# Reshaping a nanobody against an archaeal nucleotidyltransferase domain

The target was a nucleotidyltransferase domain protein from Archaea, possibly one domain of a longer chain. The site lay toward its C-terminal end, across two helical stretches and the short loop and strand between them.

Target sequence: MILMLPKIKNSLKTEKNVLFAYVYGSFARGEADYSDIDIAVFLSKVPKNSADYEARLKQKLERQTGKPVEVRIMNSMPLLLKSRVLKEGKTIFSRNKRARIGFETALIGQYLDFSHLMQEFDQRRLERYGIR

Starting design, a 122-residue nanobody: QVQLQESGGGSVQAGGSLKLSCAASGRTFSIAAMGWFRQAPGQDREFVATIVGEAFTVYADSVKGRFTISRDNAKNTGYLQMNSLKPEDTAVYYCAASSRPVFREVDEVDYWGQGTQVTVSS

A model of the two together, with the target as the first chain:
């Protein structure tokens, strides 16, 4: 992990549209048997062909690290995956701290609203079930 | 304008537990997040955990599964339950607070406590 993170950071510095990025998944958790390095990138503008952008950046990072890398654009990730990246991942690059804090603030608000609603739903289910 | 006071530090054998408390006073309505950092001798202050609102928690990898952060907003008090302590956890633990909803870096913290020593013996 320590030797790979500087290489990833230096590669991401050359990507002008990357505002900030996280490493997450088994590599970020320090698991010895990780299969690849999972990277989430937050972009200033999401490209029209997101898959091509992810593939190009994957190849660039694999050349720099010598390890399998998976890249995902974070801008459009589902709420629960974004939240997991924030809770379990590490910031490995931030070009724009204000943008990162703004994104994290909005995400946490959405997560807390969703979690509160789901907790109320589960409580009502348990109450009905417990009656029976 | 916010003051933070830690308590609950001390010495414990490896494998033991401690619970740290952080009481906030002053203009506490301005606090969105509370958290903990720690500093071992000769090291930089490092992130341990943060709690945003009542339930959004973030942990450093080195403490996940062993430490639990919580917060009682009615008492303006944050807590850090530390289980399965290791000698590597020996440090001064600092309570931190911010008007920003999330922090993981030292420069994102608005208010610091004075620190409480935690010592874990082999």

Residues are numbered sequentially along each chain, without an antibody numbering scheme. On the target, one helix carried Ser83, Leu86 and Lys87, followed by Gly89 in the loop and Lys90 and Thr91 in the strand. The other helical stretch ran from Lys97 to Leu112, mixing charged and hydrophobic side chains.

All structures and binding effects described here were computed, and none was measured. Each trial put mutations into the parent, the best design up to that point, and was compared with it. The starting nanobody had no reliably predicted position on the target.

## First contacts in CDR3 and CDR2

Trial 1, R100Q in CDR3, raised predicted affinity. The nanobody now settled into a defined pose, with its Gln100 against the target's Ile101. Because the target's Lys97 and Arg100 lay nearby, removing a positive charge may have eased repulsion, although there was no dependable earlier pose to compare. This design became the parent.

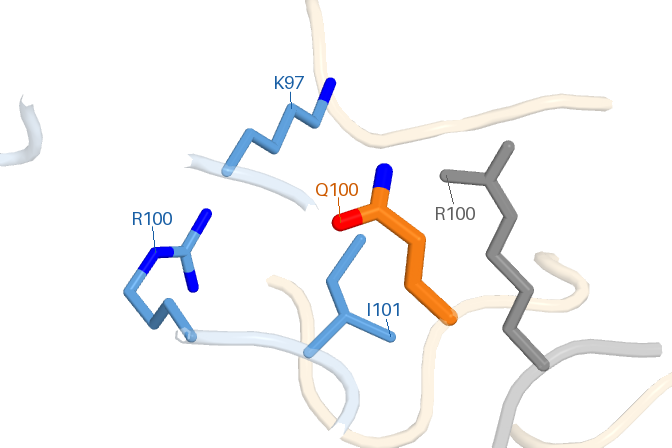
R100Q beside the target's Lys97, Arg100 and Ile101, with the old side chain in gray, the new one in orange and target residues in blue. Here and below, any dashes link polar atoms that lie close in one sampled model; only those that persist from model to model count as bonds in the text.

Trial 2, F56W + R104K, was predicted to bind more tightly. In CDR2, Phe56 had rested against the target's Leu86, Lys87, Ile108 and Tyr111, and the larger tryptophan kept these while reaching Ser83. In CDR3, Arg104 had hydrogen-bonded to the backbone of target Leu86, and lysine extended this to Lys87 and Gly89, as suits an amino group among backbone carbonyls. The binder's Gln100 and Pro101 loosened from Ile101. Either mutation could have supplied the gain, and both were carried forward.

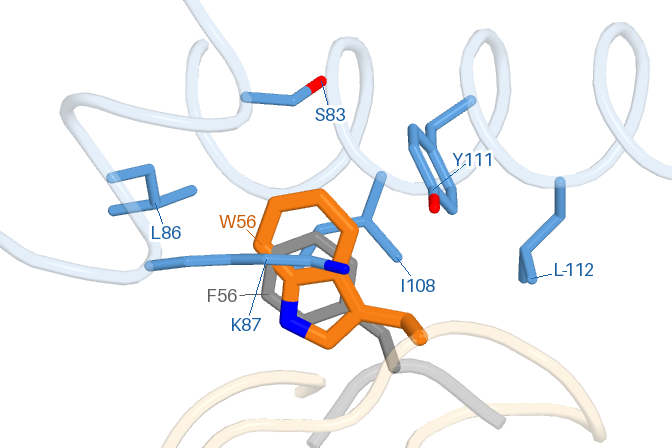
F56W among the target's Ser83, Leu86, Lys87, Ile108, Tyr111 and Leu112.

## Around the target's Leu86, Lys87 and Ile108

With V102F + K104L in trial 3, predicted affinity was far lower. The model could no longer place the nanobody with confidence. Leucine cannot make Lys104's side-chain hydrogen bonds, and phenylalanine may have been too bulky where Val102 had met the target's Ile108, but the two effects were not separated.

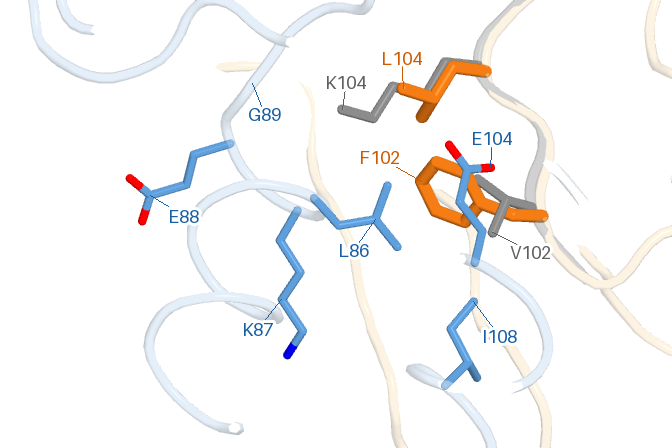
K104L and V102F laid onto the parent's pose, near the target's Leu86, Lys87, Gly89 and Ile108.

Trial 4 introduced V58L, which made binding much less likely, by the model. Val58 in CDR2 had leaned on the target's Lys87, and with leucine no reliable pose remained. One extra carbon and a shifted branch point were enough, suggesting a close fit to valine's shape.

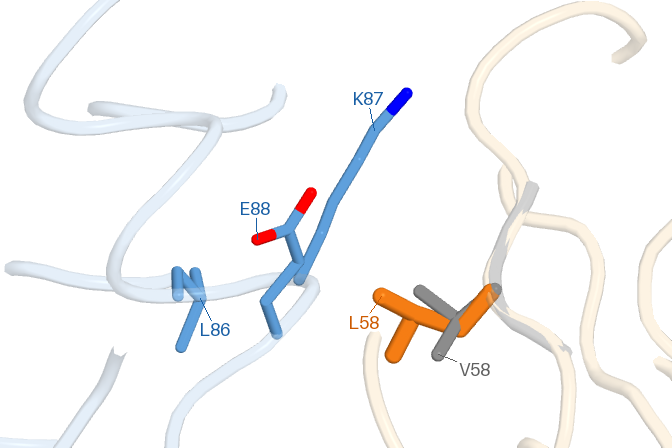
V58L laid onto the parent's pose, beside the target's Leu86, Lys87 and Glu88.

V102I, in trial 5, was predicted to bind more weakly. Isoleucine lost valine's contact with target Ile108 and found no lasting replacement, while the binder's Lys104 lost its hydrogen bond to Leu86. The added carbon may have nudged the loop out of place.

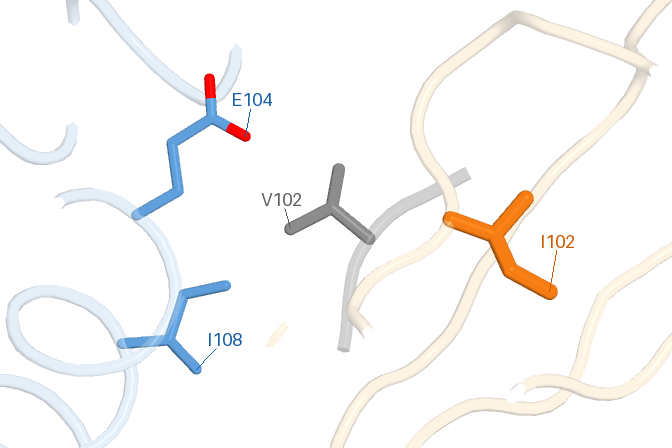
V102I near the target's Glu104 and Ile108.

Trial 6 tested P101Q, and predicted affinity was lower. The binder's proline had touched target Thr105, whereas glutamine lay against Ile101. Binder Trp56 also shifted, gaining Leu112 and losing Ser83. These exchanges do not clearly explain the decline, though proline's rigid ring may have helped hold CDR3 in shape. The trial 2 design remained the parent.

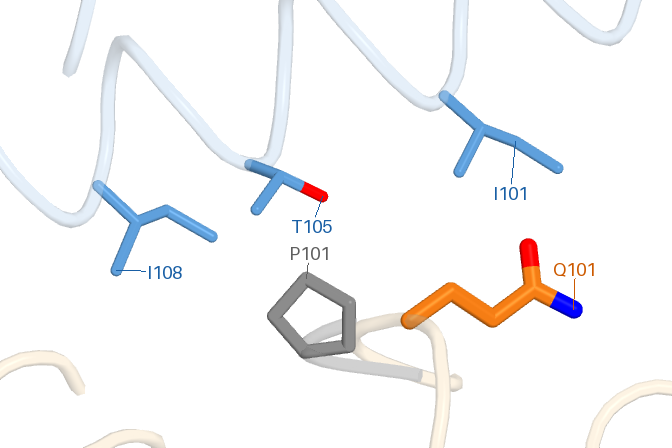
P101Q with the target's Ile101, Thr105 and Ile108.

## Along the helix from Lys97 to Leu112

Trial 7 combined V52Y + W56Y + Q100W and was predicted to bind more tightly. In CDR2, Tyr52 kept valine's contact with target Ile108. Tyr56 retained Leu86, Ile108 and Tyr111, gave up Ser83 and Lys87, and picked up Leu112. In CDR3, where Gln100 had only grazed Ile101, tryptophan lay against the target's Lys97, Arg100 and Ile101. An aromatic face suits such a surface because it can cover hydrocarbon and interact favorably with positive charges.

The rest of CDR3 adjusted too. Ser99 gained a hydrogen bond to target Lys97, Pro101 moved from Thr105 to Glu104, and Val102 moved from Ile108 to Leu86. No single mutation could be credited, and all three passed into the new parent.

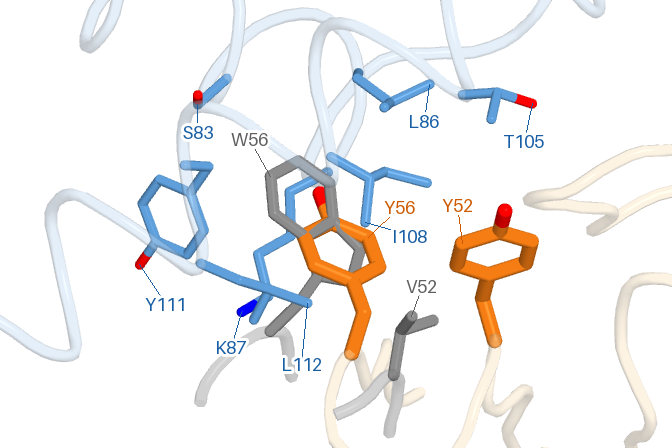
W56Y and V52Y near the target's Leu86, Lys87, Ile108, Tyr111 and Leu112.

In trial 8, W100G lowered predicted affinity. Glycine left only a faint touch on target Ile101, and the binder's Ser99 lost its bond to Lys97. Binder Pro101 gained contact with Ile108, but that did not compensate. This single change showed that tryptophan contributed in the model, probably by covering the basic patch and steadying the loop.

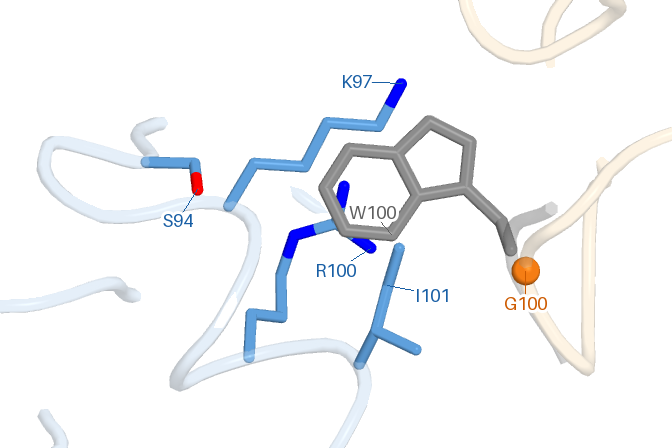
W100G beside the target's Lys97, Arg100 and Ile101.

## Across the CDR2 and CDR3 footprint

Trial 9, T57N + E105H, was far less likely to bind, by the model, and its pose became uncertain. The binder's Thr57 had hydrogen-bonded to target Lys87 through its own backbone, and Glu105 had just brushed Lys90. Asparagine could in principle keep a backbone bond, so the contacts leave the large drop unexplained. A changed loop shape or the loss of negative charge near Lys90 might have contributed.

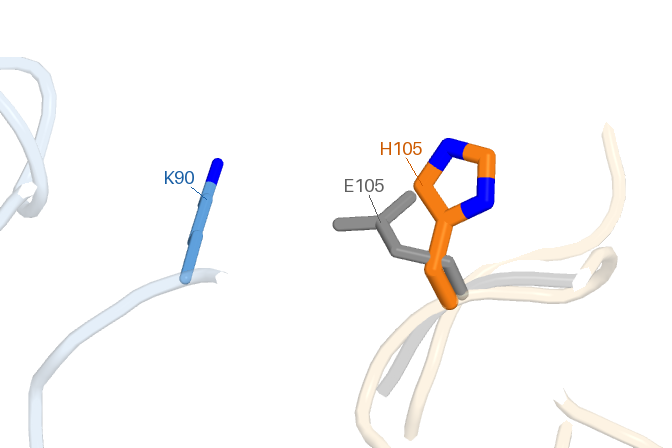
E105H laid onto the parent's pose, next to the target's Lys90.

Predicted affinity fell sharply with Y56E + P101A in trial 10. No dependable placement was found. Glutamate would put a charge into the hydrophobic patch that Tyr56 had covered, while alanine removed the proline ring that had met target Glu104. Either change could have been costly.

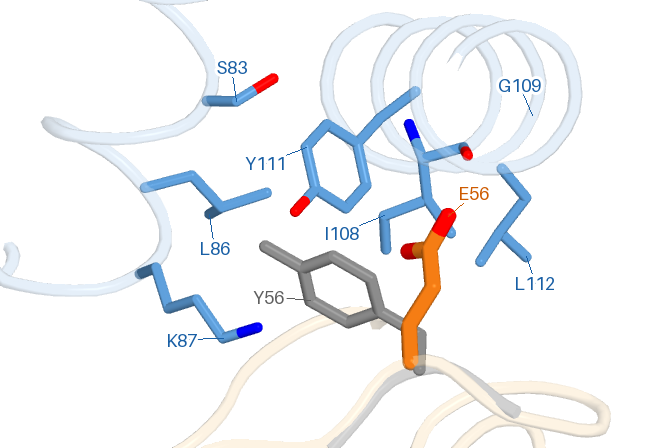
Y56E laid onto the parent's pose, among the target's Leu86, Ile108, Tyr111 and Leu112.

Trial 11, W100I + V102F + K104R, was predicted to bind much more weakly. The nanobody kept a pose, with Phe102 still on target Leu86 and Arg104 bonding to the backbone of Lys87, Gly89 and now Leu86. Ile100, however, reached only Ile101, leaving the target's Lys97 and Arg100. The binder also lost the hydrogen bonds from Ser99 to Lys97 and from Glu108 to Thr91, and its Pro101 slid from Glu104 to Thr105. The thinner coverage resembled trial 8, though any of the mutations might have shared the blame.

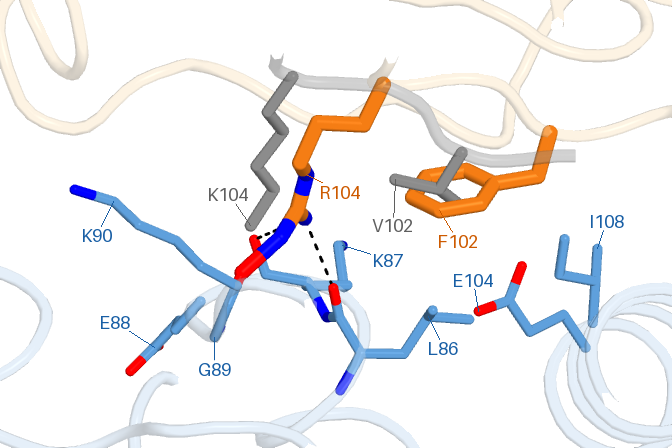
K104R and V102F near the target's Leu86, Lys87, Gly89, Glu104 and Ile108.

For Y56H + E108D in trial 12, modelled affinity was far lower. The pose could no longer be trusted. Histidine offered a smaller, more polar ring to the hydrophobic patch. In CDR3, Glu108 had formed a hydrogen bond with target Thr91 and a salt bridge with target Arg100, and aspartate, despite its matching charge, may have been too short to reach them.

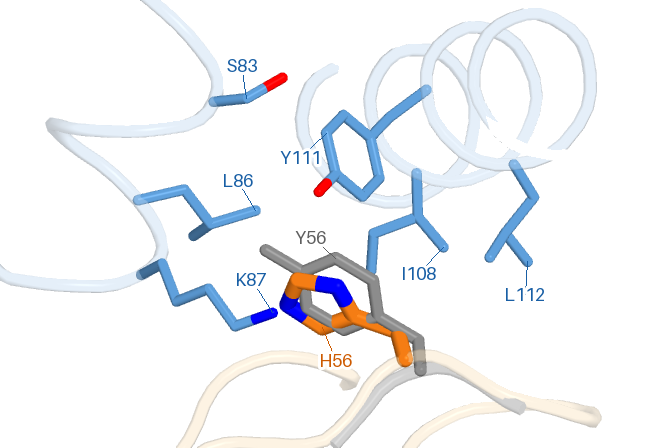
Y56H laid onto the parent's pose, among the target's Leu86, Ile108, Tyr111 and Leu112.

Trial 13 brought Y52I + Y56F + W100I, and binding became much less likely, by the model. No convincing pose emerged. The variant removed the ring beside target Ile108, the ring over Lys97 and Arg100, and the hydroxyl of binder Tyr56. Phe56 had been compatible with a pose in trial 1, which cast more suspicion on the isoleucines without settling the matter.

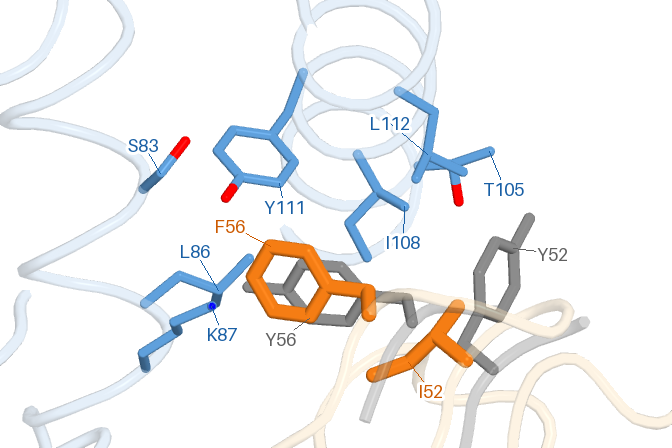
Y56F and Y52I near the target's Leu86, Ile108, Tyr111 and Leu112.

The trial 14 variant, Y56T + S99M + W100L, was predicted to bind far more weakly. Its position on the target was unresolved. Threonine was probably too small to span Leu86 to Leu112, methionine lacked the hydroxyl with which Ser99 could bond to Lys97, and leucine offered no aromatic face to the basic patch.

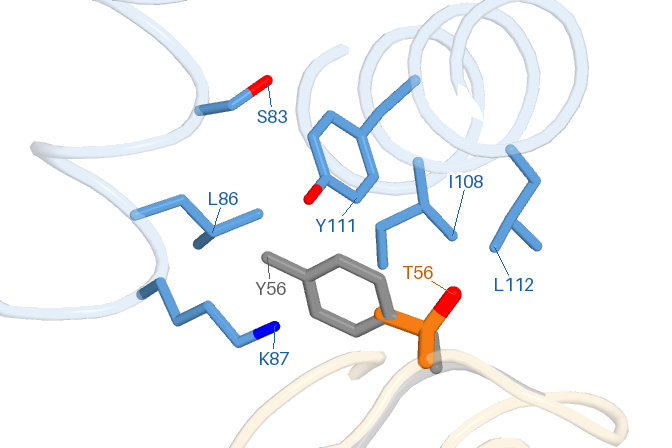
Y56T laid onto the parent's pose, among the target's Leu86, Ile108, Tyr111 and Leu112.

Y52I + A55I + E108Q, in trial 15, greatly reduced predicted affinity. The model again found no secure placement. Ile52 replaced the ring against target Ile108, Ile55 added bulk where alanine had met Leu112, and neutral Gln108 could not form a salt bridge with target Arg100. Their separate costs were unknown, and the trial 7 design stayed the parent.

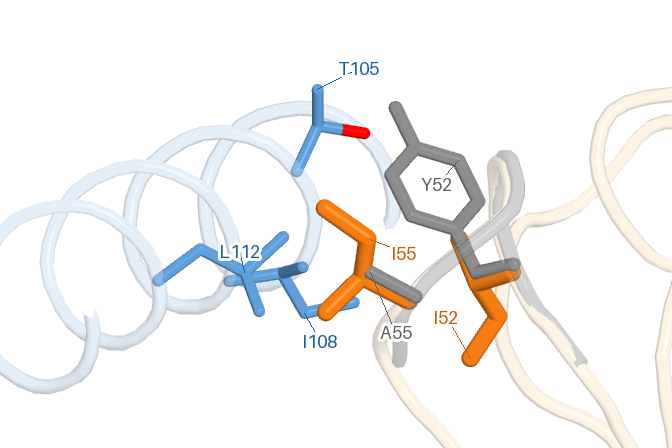
Y52I and A55I laid onto the parent's pose, beside the target's Thr105, Ile108 and Leu112.

## The patch at Lys97 and Arg100

Trial 16, A55T + W100Y, had higher predicted affinity. Thr55 only skimmed target Leu112, while Tyr100 preserved tryptophan's contacts with the target's Lys97, Arg100 and Ile101. The binder's Pro101 gained Ile108, and its Asp110 formed a salt bridge with Lys97. The smaller ring may have let CDR3 settle more closely, but neither mutation was tested alone. Both entered the parent.

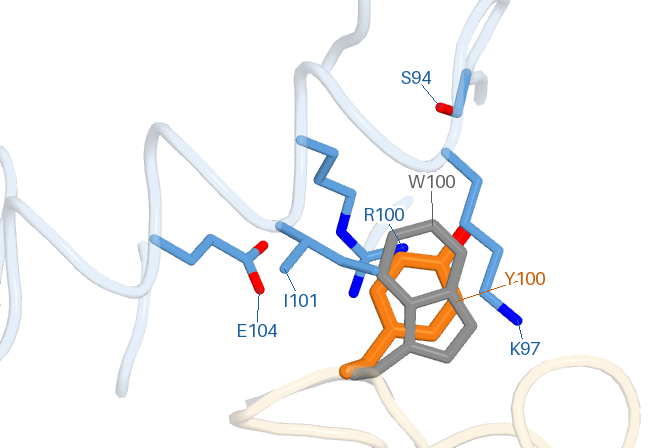
W100Y beside the target's Lys97, Arg100, Ile101 and Glu104.

With Y100E + D110Y, trial 17 was predicted to bind much more weakly. Glu100 made a salt bridge to target Arg100 and still touched Ile101, but left Lys97, which Tyr110 hardly reached. Binder Glu108 lost its links to Thr91 and Arg100, and Ser99 lost its bond to Lys97, although Lys104 regained the Leu86 backbone. The new salt bridge apparently came at the expense of the existing polar network.

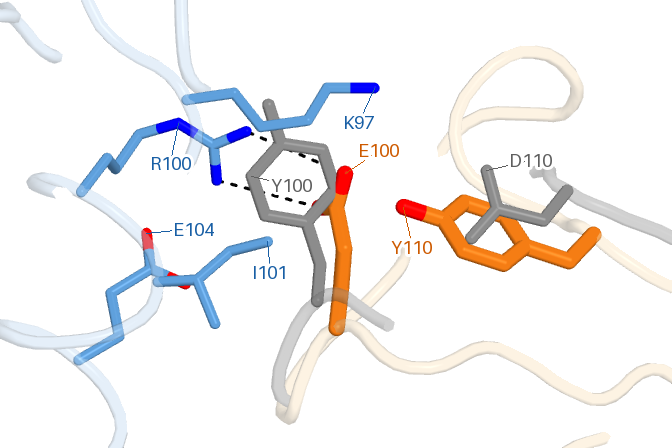
Y100E and D110Y near the target's Lys97, Arg100, Ile101 and Glu104.

## What this target wants from a binder

The best design overall came from trial 16 and differed from the start by V52Y + A55T + F56Y + R100Y + R104K. It was far more likely to bind than the starting nanobody, by the model, and had a confidently predicted interface.

Final sequence: QVQLQESGGGSVQAGGSLKLSCAASGRTFSIAAMGWFRQAPGQDREFVATIYGETYTVYADSVKGRFTISRDNAKNTGYLQMNSLKPEDTAVYYCAASSYPVFKEVDEVDYWGQGTQVTVSS

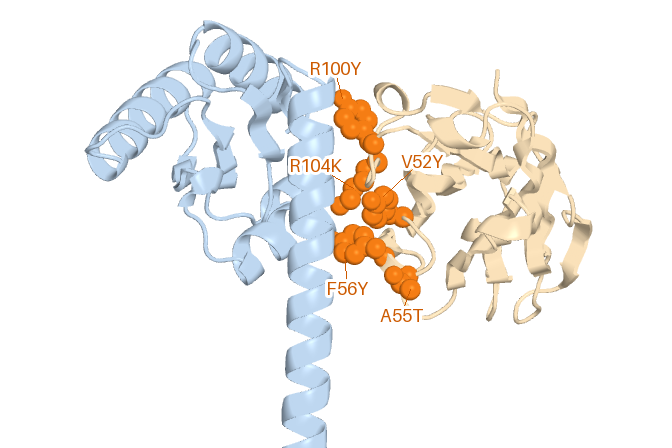
The final complex, with the target in pale blue, the binder in pale orange and side chains that differ from the start as orange spheres.

In CDR2, the predictions favored tyrosines at 52 and 56, meeting the target's Ile108 and, for Tyr56, also Tyr111 and Leu112. Next to them, the backbone of Thr57 and a compact Val58 held target Lys87.

In CDR3, they favored an aromatic ring at 100 over the target's Lys97, Arg100 and Ile101. Rigid Pro101 covered Glu104 and Ile108, while small Val102 touched Leu86 and bonded through its backbone to target Arg100. The polar partners were Lys104 for the backbone of Lys87 and Gly89, Glu108 for Thr91 and Arg100, and Ser99 and Asp110 for Lys97.

The clearest things to avoid, from single mutations, were larger side chains at binder positions 58 and 102, glutamine in place of Pro101, and glycine or the original arginine at 100. With less certainty, because these changes came in combinations, the predictions also disfavored small or charged residues at 56, aliphatic or acidic ones at 100, leucine at 104, and shortening or neutralizing the acidic side chains that met the target's Lys97 and Arg100.